The surface this nanobody covers on its target, a transcriptional repressor from Actinomycetota, is made of a helix, the loop leading into it and a neighbouring pair of strands. It mixes greasy patches with polar and charged side chains. The structures, and whether each change helps or hurts binding, come from computation and have not been checked by experiment.

Target: MSRSNPRVLNTLERAGGFASAQEIYRLMQREGESIGLTTVYRSLQSLASEKIVDILRRDDGEAIFRLCGGAHHHHLVCKGCGDTVEIEGGEVEKWAKVIAEEYGFRDVGHTAEIFGLCEKC

Starting nanobody: EVQLVESGGGLVRAGGSLRLSCAASLRSSSLDIIGMGWFRQDPGKEREFVAAISWEIGSTSYPDSVKGRFTISKDNARNAVYLQMNNLKPEDTAVYYCAVQVLDEEEDKMYTYWGQGTQVTVSS

Modelled complex:
């Protein structure tokens, strides 16, 4: 089998580390990538077999690929207009891992959103 | 393009067990099963996810309402999935639907196919 396409992993990271194969495919198509859905799925499957991602299911049963122990995206959201800025949250991720280990949890994830008013509001 | 055959439903008293089965027949060699699962629905309500298993990796998912009581398993050689339902409760009464998600490599598309449903009734 071919190796995973590194742009698929990068796209999953930019999508917040949590997306379906179809969502990844659509994001890559919008960015002008000439990649097929089959290649996207096979790349995600390869990443899952290497335990770089997990396979989960939404409430509707759709398969979701999630980065294992990877970076989580954090958002700064304007309460006035809805503008959203992605920010790095490395310290929050370190703290989350320490807490998970302290309480014996595994397969942990998190999200963080900061709400405020942008300079335009 | 895909035919699903479900079996194993019926009437059982609360606390009892049932085992559902579902086999998929693929009409085309371009179709790959990527996952199978079970959903349930009462009349007038939305369909509820019950269990799923990814086809190659074998990872399973369950909602909290059935976790610990239901177990999904697969048989790749038969393209079949099974749902062991233990400690059944009256609220588990529903029509249970098998679903299969396939990837069509020739069309570069994913599809979901559904079975006809099998009735599970749990009496108090």
């Amino acid at each position: 089998m071919s190796r995973s396409n590194p742009r698929v992993l990068n796209t999953l990271e930019r999508a917040g580390g949590f997306a379906s194969a179809q969502e990844i495919y659509r994001l890559m198509q919008r960015e002008g990538e000439s990649i097929g859905l089959t290649t996207v799925y096979r790349s995600l499957q390869s990443l899952a077999s290497e335990k770089i991602v997990d396979i989960l299911r939404r409430d509707d049963g759709e398969a979701i690929f999630r980065l294992c122990g990877g970076a989580h995206h954090h958002h700064l959201v304007c309460k006035g207009c809805g503008d959203t800025v992605e920010i790095e949250g490395g310290e929050v991720e370190k703290w989350a891992k320490v807490i998970a280990e302290e309480y014996g949890f595994r397969d942990v994830g998190h999200t963080a959103e900061i709400f405020g008013l942008c300079e335009k509001c | 393009e895909v035919q699903l055959v479900e079996s194993g439903g019926g009437l059982v008293r609360a606390g009892g067990s049932l085992r559902l089965s579902c086999a998929a027949s693929l009409r085309s060699s371009s179709l790959d099963i990527i996952g199978m699962g079970w959903f349930r629905q009462d009349p007038g309500k939305e369909r509820e996810f019950v269990a799923a298993i990814s086809w190659e990796i074998g990872s399973t998912s369950y909602p909290d309402s059935v976790k610990g009581r239901f177990t999904i398993s697969k048989d790749n050689a038969r393209n079949a999935v099974y749902l062991q339902m233990n400690n059944l409760k009256p609220e588990d009464t529903a029509v249970y639907y098998c679903a299969v998600q396939v990837l069509d490599e020739e069309e570069d598309k994913m599809y979901t196919y559904w079975g006809q449903g099998t009735q599970v009734t749990v009496s108090s």

Numbering runs sequentially along each chain, without an antibody scheme. Every swap is in the binder, and each candidate is built on and compared with the best design so far.

Q: What happens with S61Y+L103I+D104K?

A: Predicted affinity is lower. Originally, the binder's S61 in CDR2 rests against target R57, while in CDR3 L103 lies on target T38 and Y41 and D104 grazes T38. The candidate has no reliable pose, so contacts cannot explain the loss.

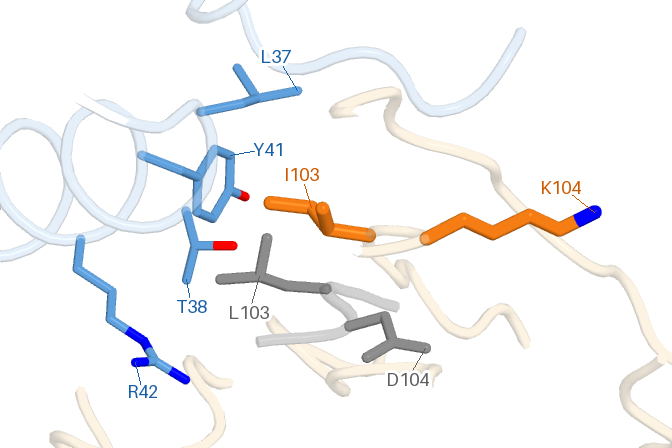
L103I+D104K near target L37, T38, Y41 and R42, with old side chains gray, new ones orange and target residues blue. In every panel, a dashed line is a polar contact in that particular model; the text follows the consensus of the predictions, so the two can differ.

Q: What about S54E alone?

A: This swap is predicted to be advantageous. The CDR2 serine only packs against target I55; glutamate keeps that contact and adds a salt bridge to target R57, which also gains a hydrogen bond from binder Q101. Pairing the arginine's positive charge probably outweighs some packing lost by binder F49 and I57. S54E is carried forward.

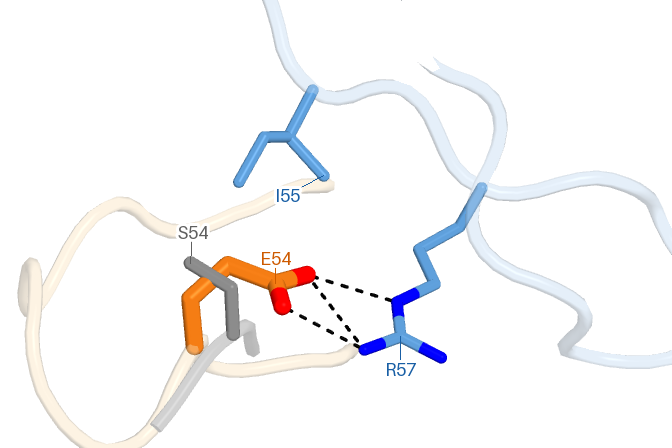
S54E beside target I55 and R57.

Q: How does I34L+L103S+K109H fare?

A: Predicted affinity is much lower. In CDR1, L34 keeps the isoleucine's contact with target Y41 and adds a backbone hydrogen bond to target Q45. S103 still meets target T38, while H109 loses a faint touch on target L37. Serine's smaller greasy surface may matter, as may packing lost by binder E56 and I57, but no swap is isolated.

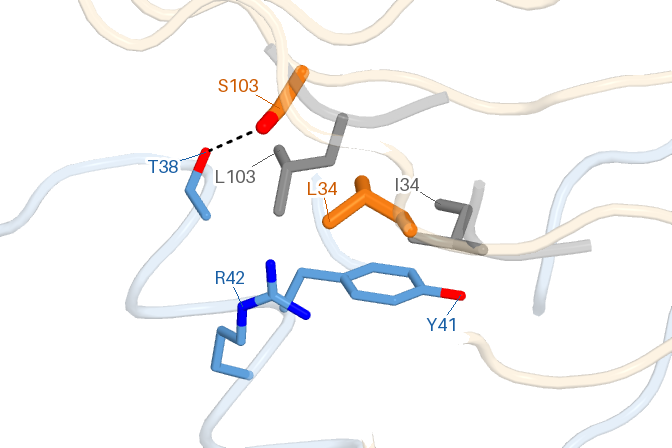
I34L+L103S near target T38, Y41 and R42.

Q: And S61Y+D108Y?

A: The pair is predicted to be severely damaging. Binder S61 only brushes target R57, but D108 in CDR3 hydrogen-bonds to the target's T38 side chain and the backbone of L37 and T38. Aspartate suits the exposed backbone NH groups at the start of a helix, and tyrosine is a poor substitute. Without a dependable pose, that explanation stays tentative.

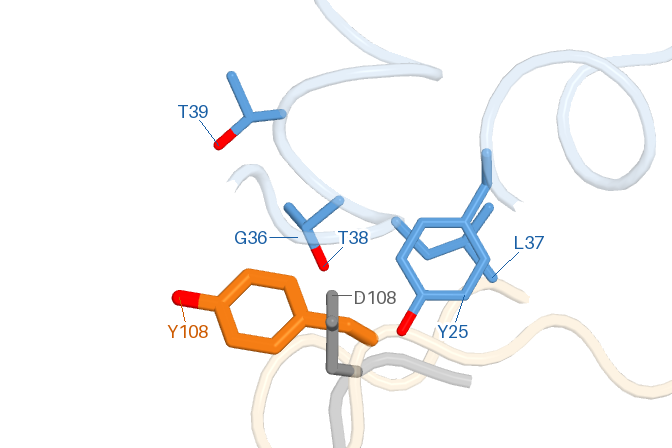
D108Y, laid onto the earlier design's pose, near target Y25, G36, L37, T38 and T39.

Q: Does D32G+A52V make a difference?

A: Predicted affinity is essentially unchanged, so neither swap is kept. Glycine gives up CDR1's salt bridge to target R42, while valine in CDR2 leans on target R57 as alanine does. The bridge may be worth little, or new packing of binder I57 on target I55 may compensate.

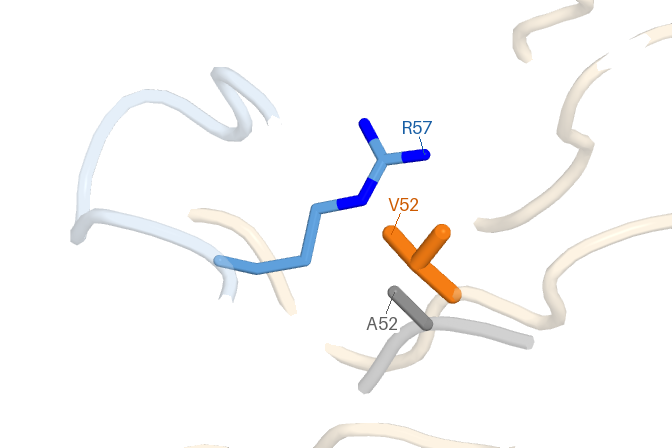
A52V beside target R57.

Q: What comes of I34Y+E56Y+L103D?

A: Predicted affinity is far lower. The swaps replace binder residues that rest on target Y41, Q45 and T38 respectively, all along the helix. Bulky rings could crowd this face, and aspartate puts charge where leucine offers grease, but the modelled pose is too uncertain to tell.

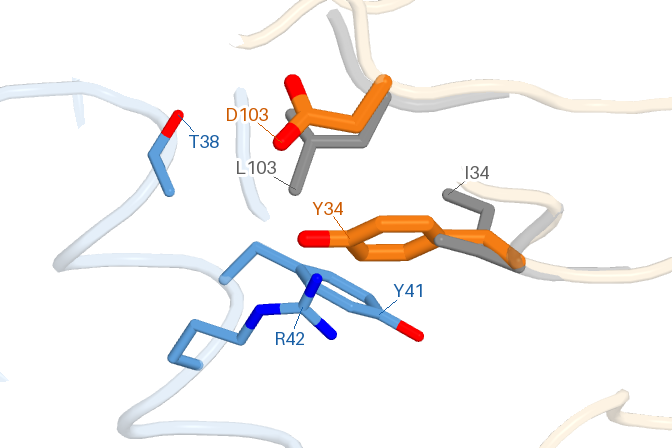
I34Y+L103D, laid onto the earlier design's pose, near target T38, Y41 and R42.

Q: What does E56F do by itself?

A: It is predicted to be damaging. The CDR2 phenylalanine lies against target Q45, just as glutamate does, and binder L103 picks up target L37. These contacts do not account for the decline.

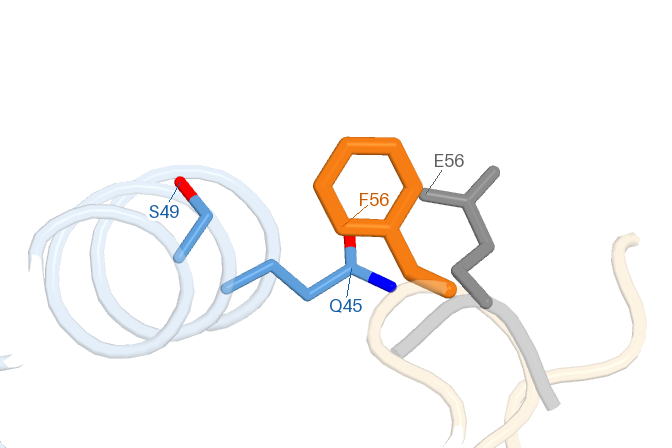
E56F near target Q45 and S49.

Q: Where does E56P+L103E lead?

A: To much lower predicted affinity, with no trustworthy pose. Binder E56 and L103 normally pack against target Q45 and T38. Proline could distort CDR2, and glutamate may be costly to bury against the helix; either could be responsible.

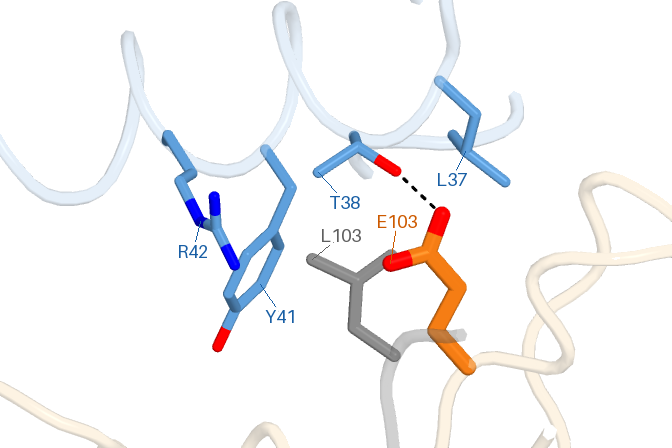
L103E near target L37, T38, Y41 and R42.

Q: How about D32T+E54D+L103I?

A: Predicted affinity is lower. I103 adds target L37 to its contact with T38, but binder T32 and E105 no longer form salt bridges with target R42. The shorter D54 leaves target I55 and R57 to hydrogen-bond with Q45, and binder Q101 also releases R57. Losing these polar links plausibly outweighs the extra packing.

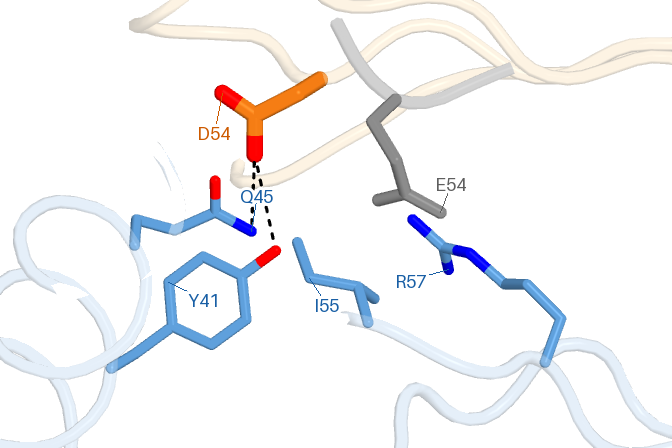
E54D among target Y41, Q45, I55 and R57.

Q: What follows from E56F+I57Y+L103I?

A: Predicted affinity is higher, and all three swaps are kept. Where glutamate meets only target Q45, F56 covers T38, R42 and Q45, with a backbone hydrogen bond to Q45. Y57 trades target A48 for R3, Q45, S46 and S49, and I103 spreads from target T38 onto L37 and Y41. Binder D32 shifts to target T38, and both salt bridges to R42 disappear. Broad coverage of the helix seems to repay that loss. Since E56F alone is unfavorable, its value apparently depends on its neighbours.

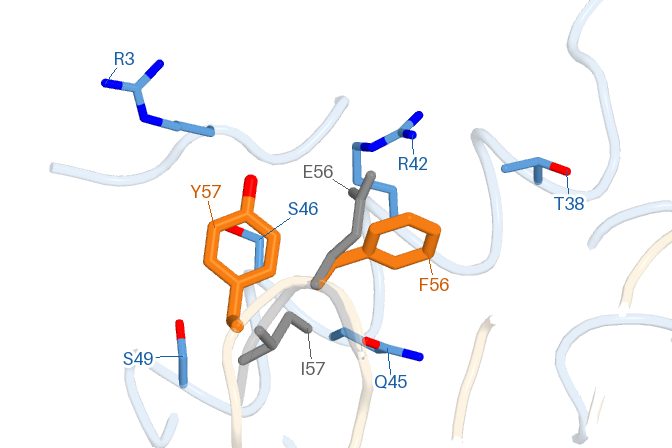
I57Y+E56F, with the old binder laid onto the new pose, near target R3, T38, R42, Q45, S46 and S49.

Q: What is the effect of D108E?

A: It is predicted to be tolerated, with no real gain, and is not adopted. Glutamate loses aspartate's hydrogen bond to target Y25 and its packing on Y25 and L37, but keeps the bond to the L37 backbone. That may be the interaction that counts.

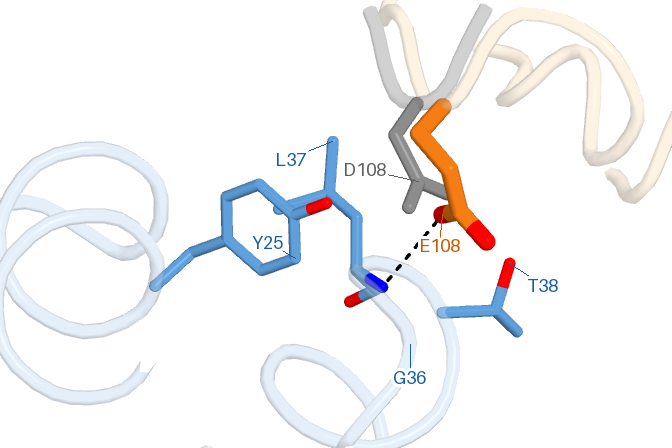
D108E near target Y25, G36, L37 and T38.

Q: And D108E+M110L?

A: Predicted affinity stays about level, and the best design so far stands. E108 again holds the backbone of target L37, this time touching Y25 too. In CDR3, L110 takes over methionine's place on target Y41, one greasy side chain for another.

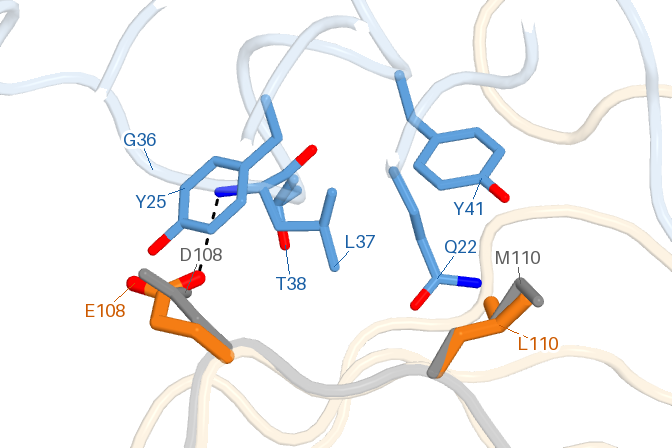
D108E+M110L near target Q22, Y25, G36, L37, T38 and Y41.

Q: How does G35S+M110L compare?

A: The pair is predicted to be advantageous and is carried forward. The CDR1 glycine has no lasting target contact, whereas serine hydrogen-bonds to target R57. L110 again replaces methionine on target Y41. The new bond is the likelier source of the gain, though G35S is not tested alone.

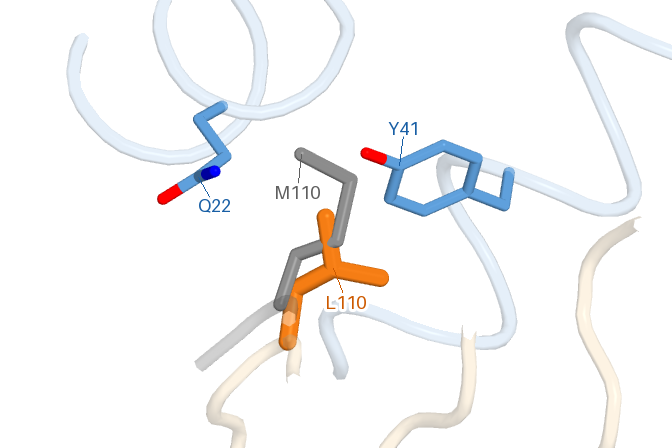
M110L beside target Q22 and Y41.

Q: What do we get from I34T+I103L?

A: Far lower predicted affinity. T34 retains the contact with target Y41 and the backbone bond to Q45, but is more polar than isoleucine. L103 keeps target L37 and T38 yet slips off Y41, and binder D32 loses target T38. Poorer greasy cover for Y41 is a plausible cause, despite its new hydrogen bond from binder Q101.

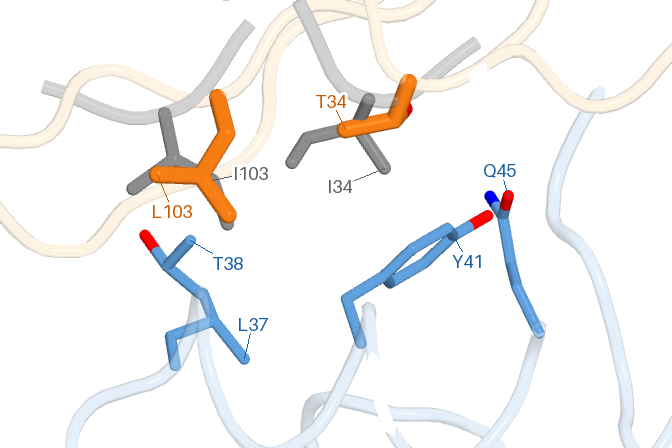
I103L+I34T near target L37, T38, Y41 and Q45.

Q: What happens with D32T+I103V?

A: Predicted affinity is higher, and both swaps are kept. T32 only skims target T38, to which aspartate hydrogen-bonds. V103 also leaves T38 but holds target L37 and Y41. Meanwhile binder F56 reaches Y41, and framework residues F39 and F49 engage target D59, the latter through a backbone hydrogen bond. The smaller valine may let the binder settle more snugly, although the two swaps cannot be separated.

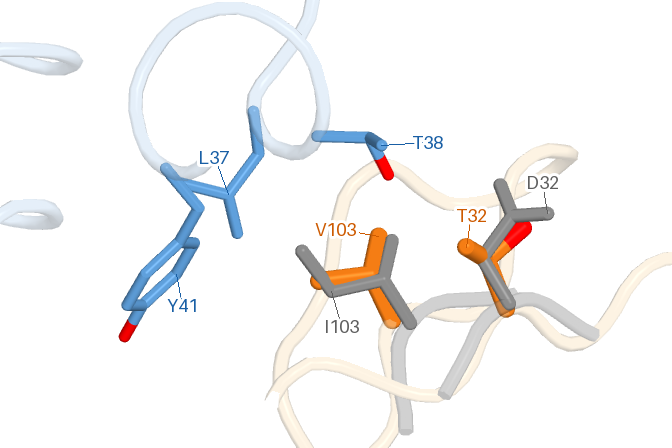
I103V+D32T near target L37, T38 and Y41.

Q: What about A52D+E54L?

A: These swaps are predicted to be damaging. D52 turns alanine's packing on target R57 into a salt bridge. L54 still touches target Q45 and I55 but loses glutamate's hydrogen bond to Q45 and bridge to R57. Binder S35 lets go of R57, and the framework loses target D59. Relocating the charge apparently fails to reproduce the surrounding network.

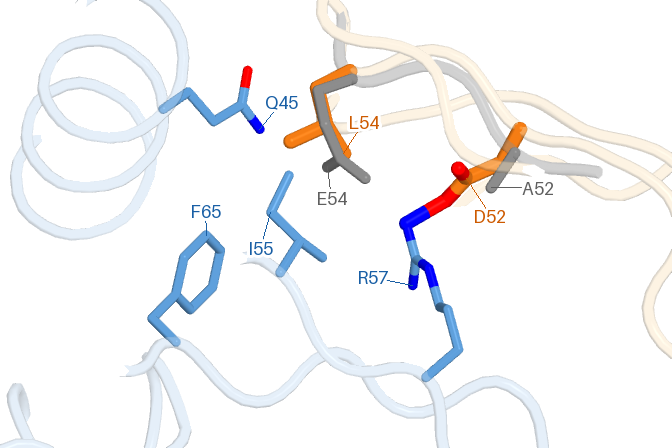
E54L+A52D near target Q45, I55, R57 and F65.

Q: How does S35V+E54D+V103A turn out?

A: Predicted affinity is much lower. V35 lacks the hydroxyl that bonds to target R57. D54 keeps the salt bridge to R57 but loses target I55 and the hydrogen bond to Q45. A103 withdraws from target L37 and Y41, scarcely reaching T38. Each loss could contribute.

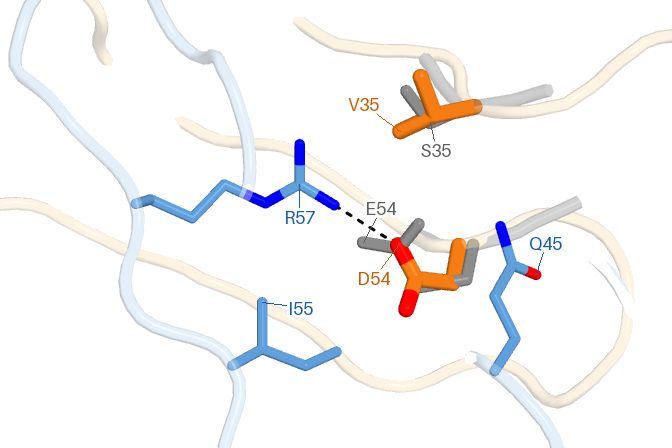
E54D+S35V near target Q45, I55 and R57.

Q: What does E54H do?

A: This single swap is predicted to be severely damaging, and no convincing pose emerges. Glutamate at this position links target Q45, I55 and R57. Histidine is bulkier and has no negative charge, so it probably can neither fit the same space nor pair with the arginine.

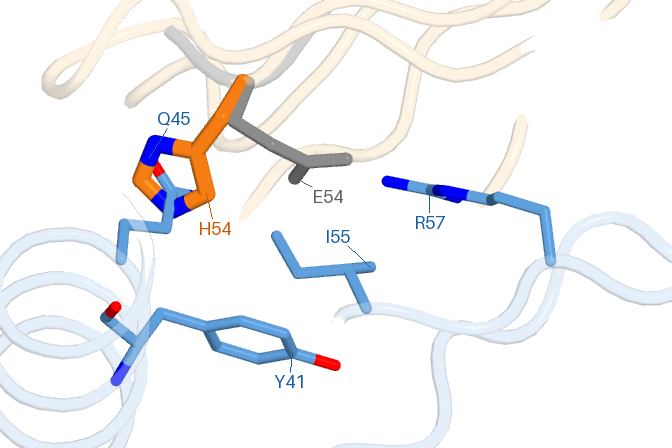
E54H, laid onto the earlier design's pose, near target Y41, Q45, I55 and R57.

The best design overall carries D32T+G35S+S54E+E56F+I57Y+L103V+M110L. Its predicted affinity is far higher than the starting nanobody's, and its interface is modelled with confidence.

Final nanobody: EVQLVESGGGLVRAGGSLRLSCAASLRSSSLTIISMGWFRQDPGKEREFVAAIEWFYGSTSYPDSVKGRFTISKDNARNAVYLQMNNLKPEDTAVYYCAVQVVDEEEDKLYTYWGQGTQVTVSS

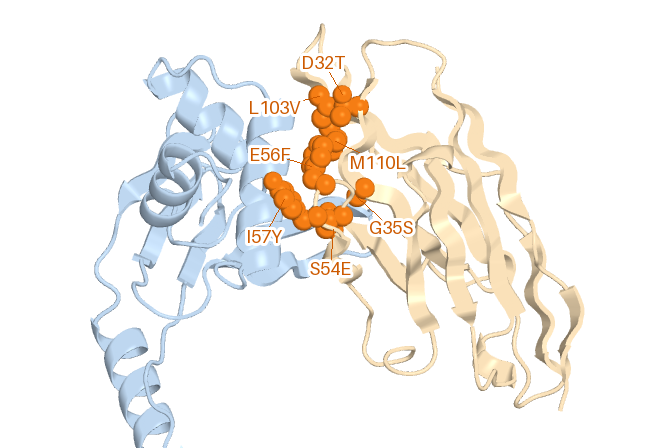
The whole final complex, with the target pale blue, the binder pale orange and side chains that differ from the start as orange spheres.

So what does this target want? Around target R57, the predictions favor glutamate at binder position 54, long enough to touch Q45 and I55 as well, supported by hydrogen bonds from binder S35 and Q101. Binder F39 and F49 cover the adjoining strands and loop. Around target Y41 and L37, they favor medium-sized greasy side chains: binder I34, V103 and L110. Binder F56 and Y57 spread aromatic rings along the helix, a gain seen when they arrive together with isoleucine at 103. At binder 108, either aspartate or glutamate can hold the backbone of target L37.

The predictions argue against histidine at binder 54 and against E56F alone. Less directly, since these swaps come in combinations, they disfavor aspartate or leucine at 54, polar or very small residues at 103, tyrosine at 61 or 108, and replacing I34. Salt bridges to target R42 appear dispensable when the helix is well covered.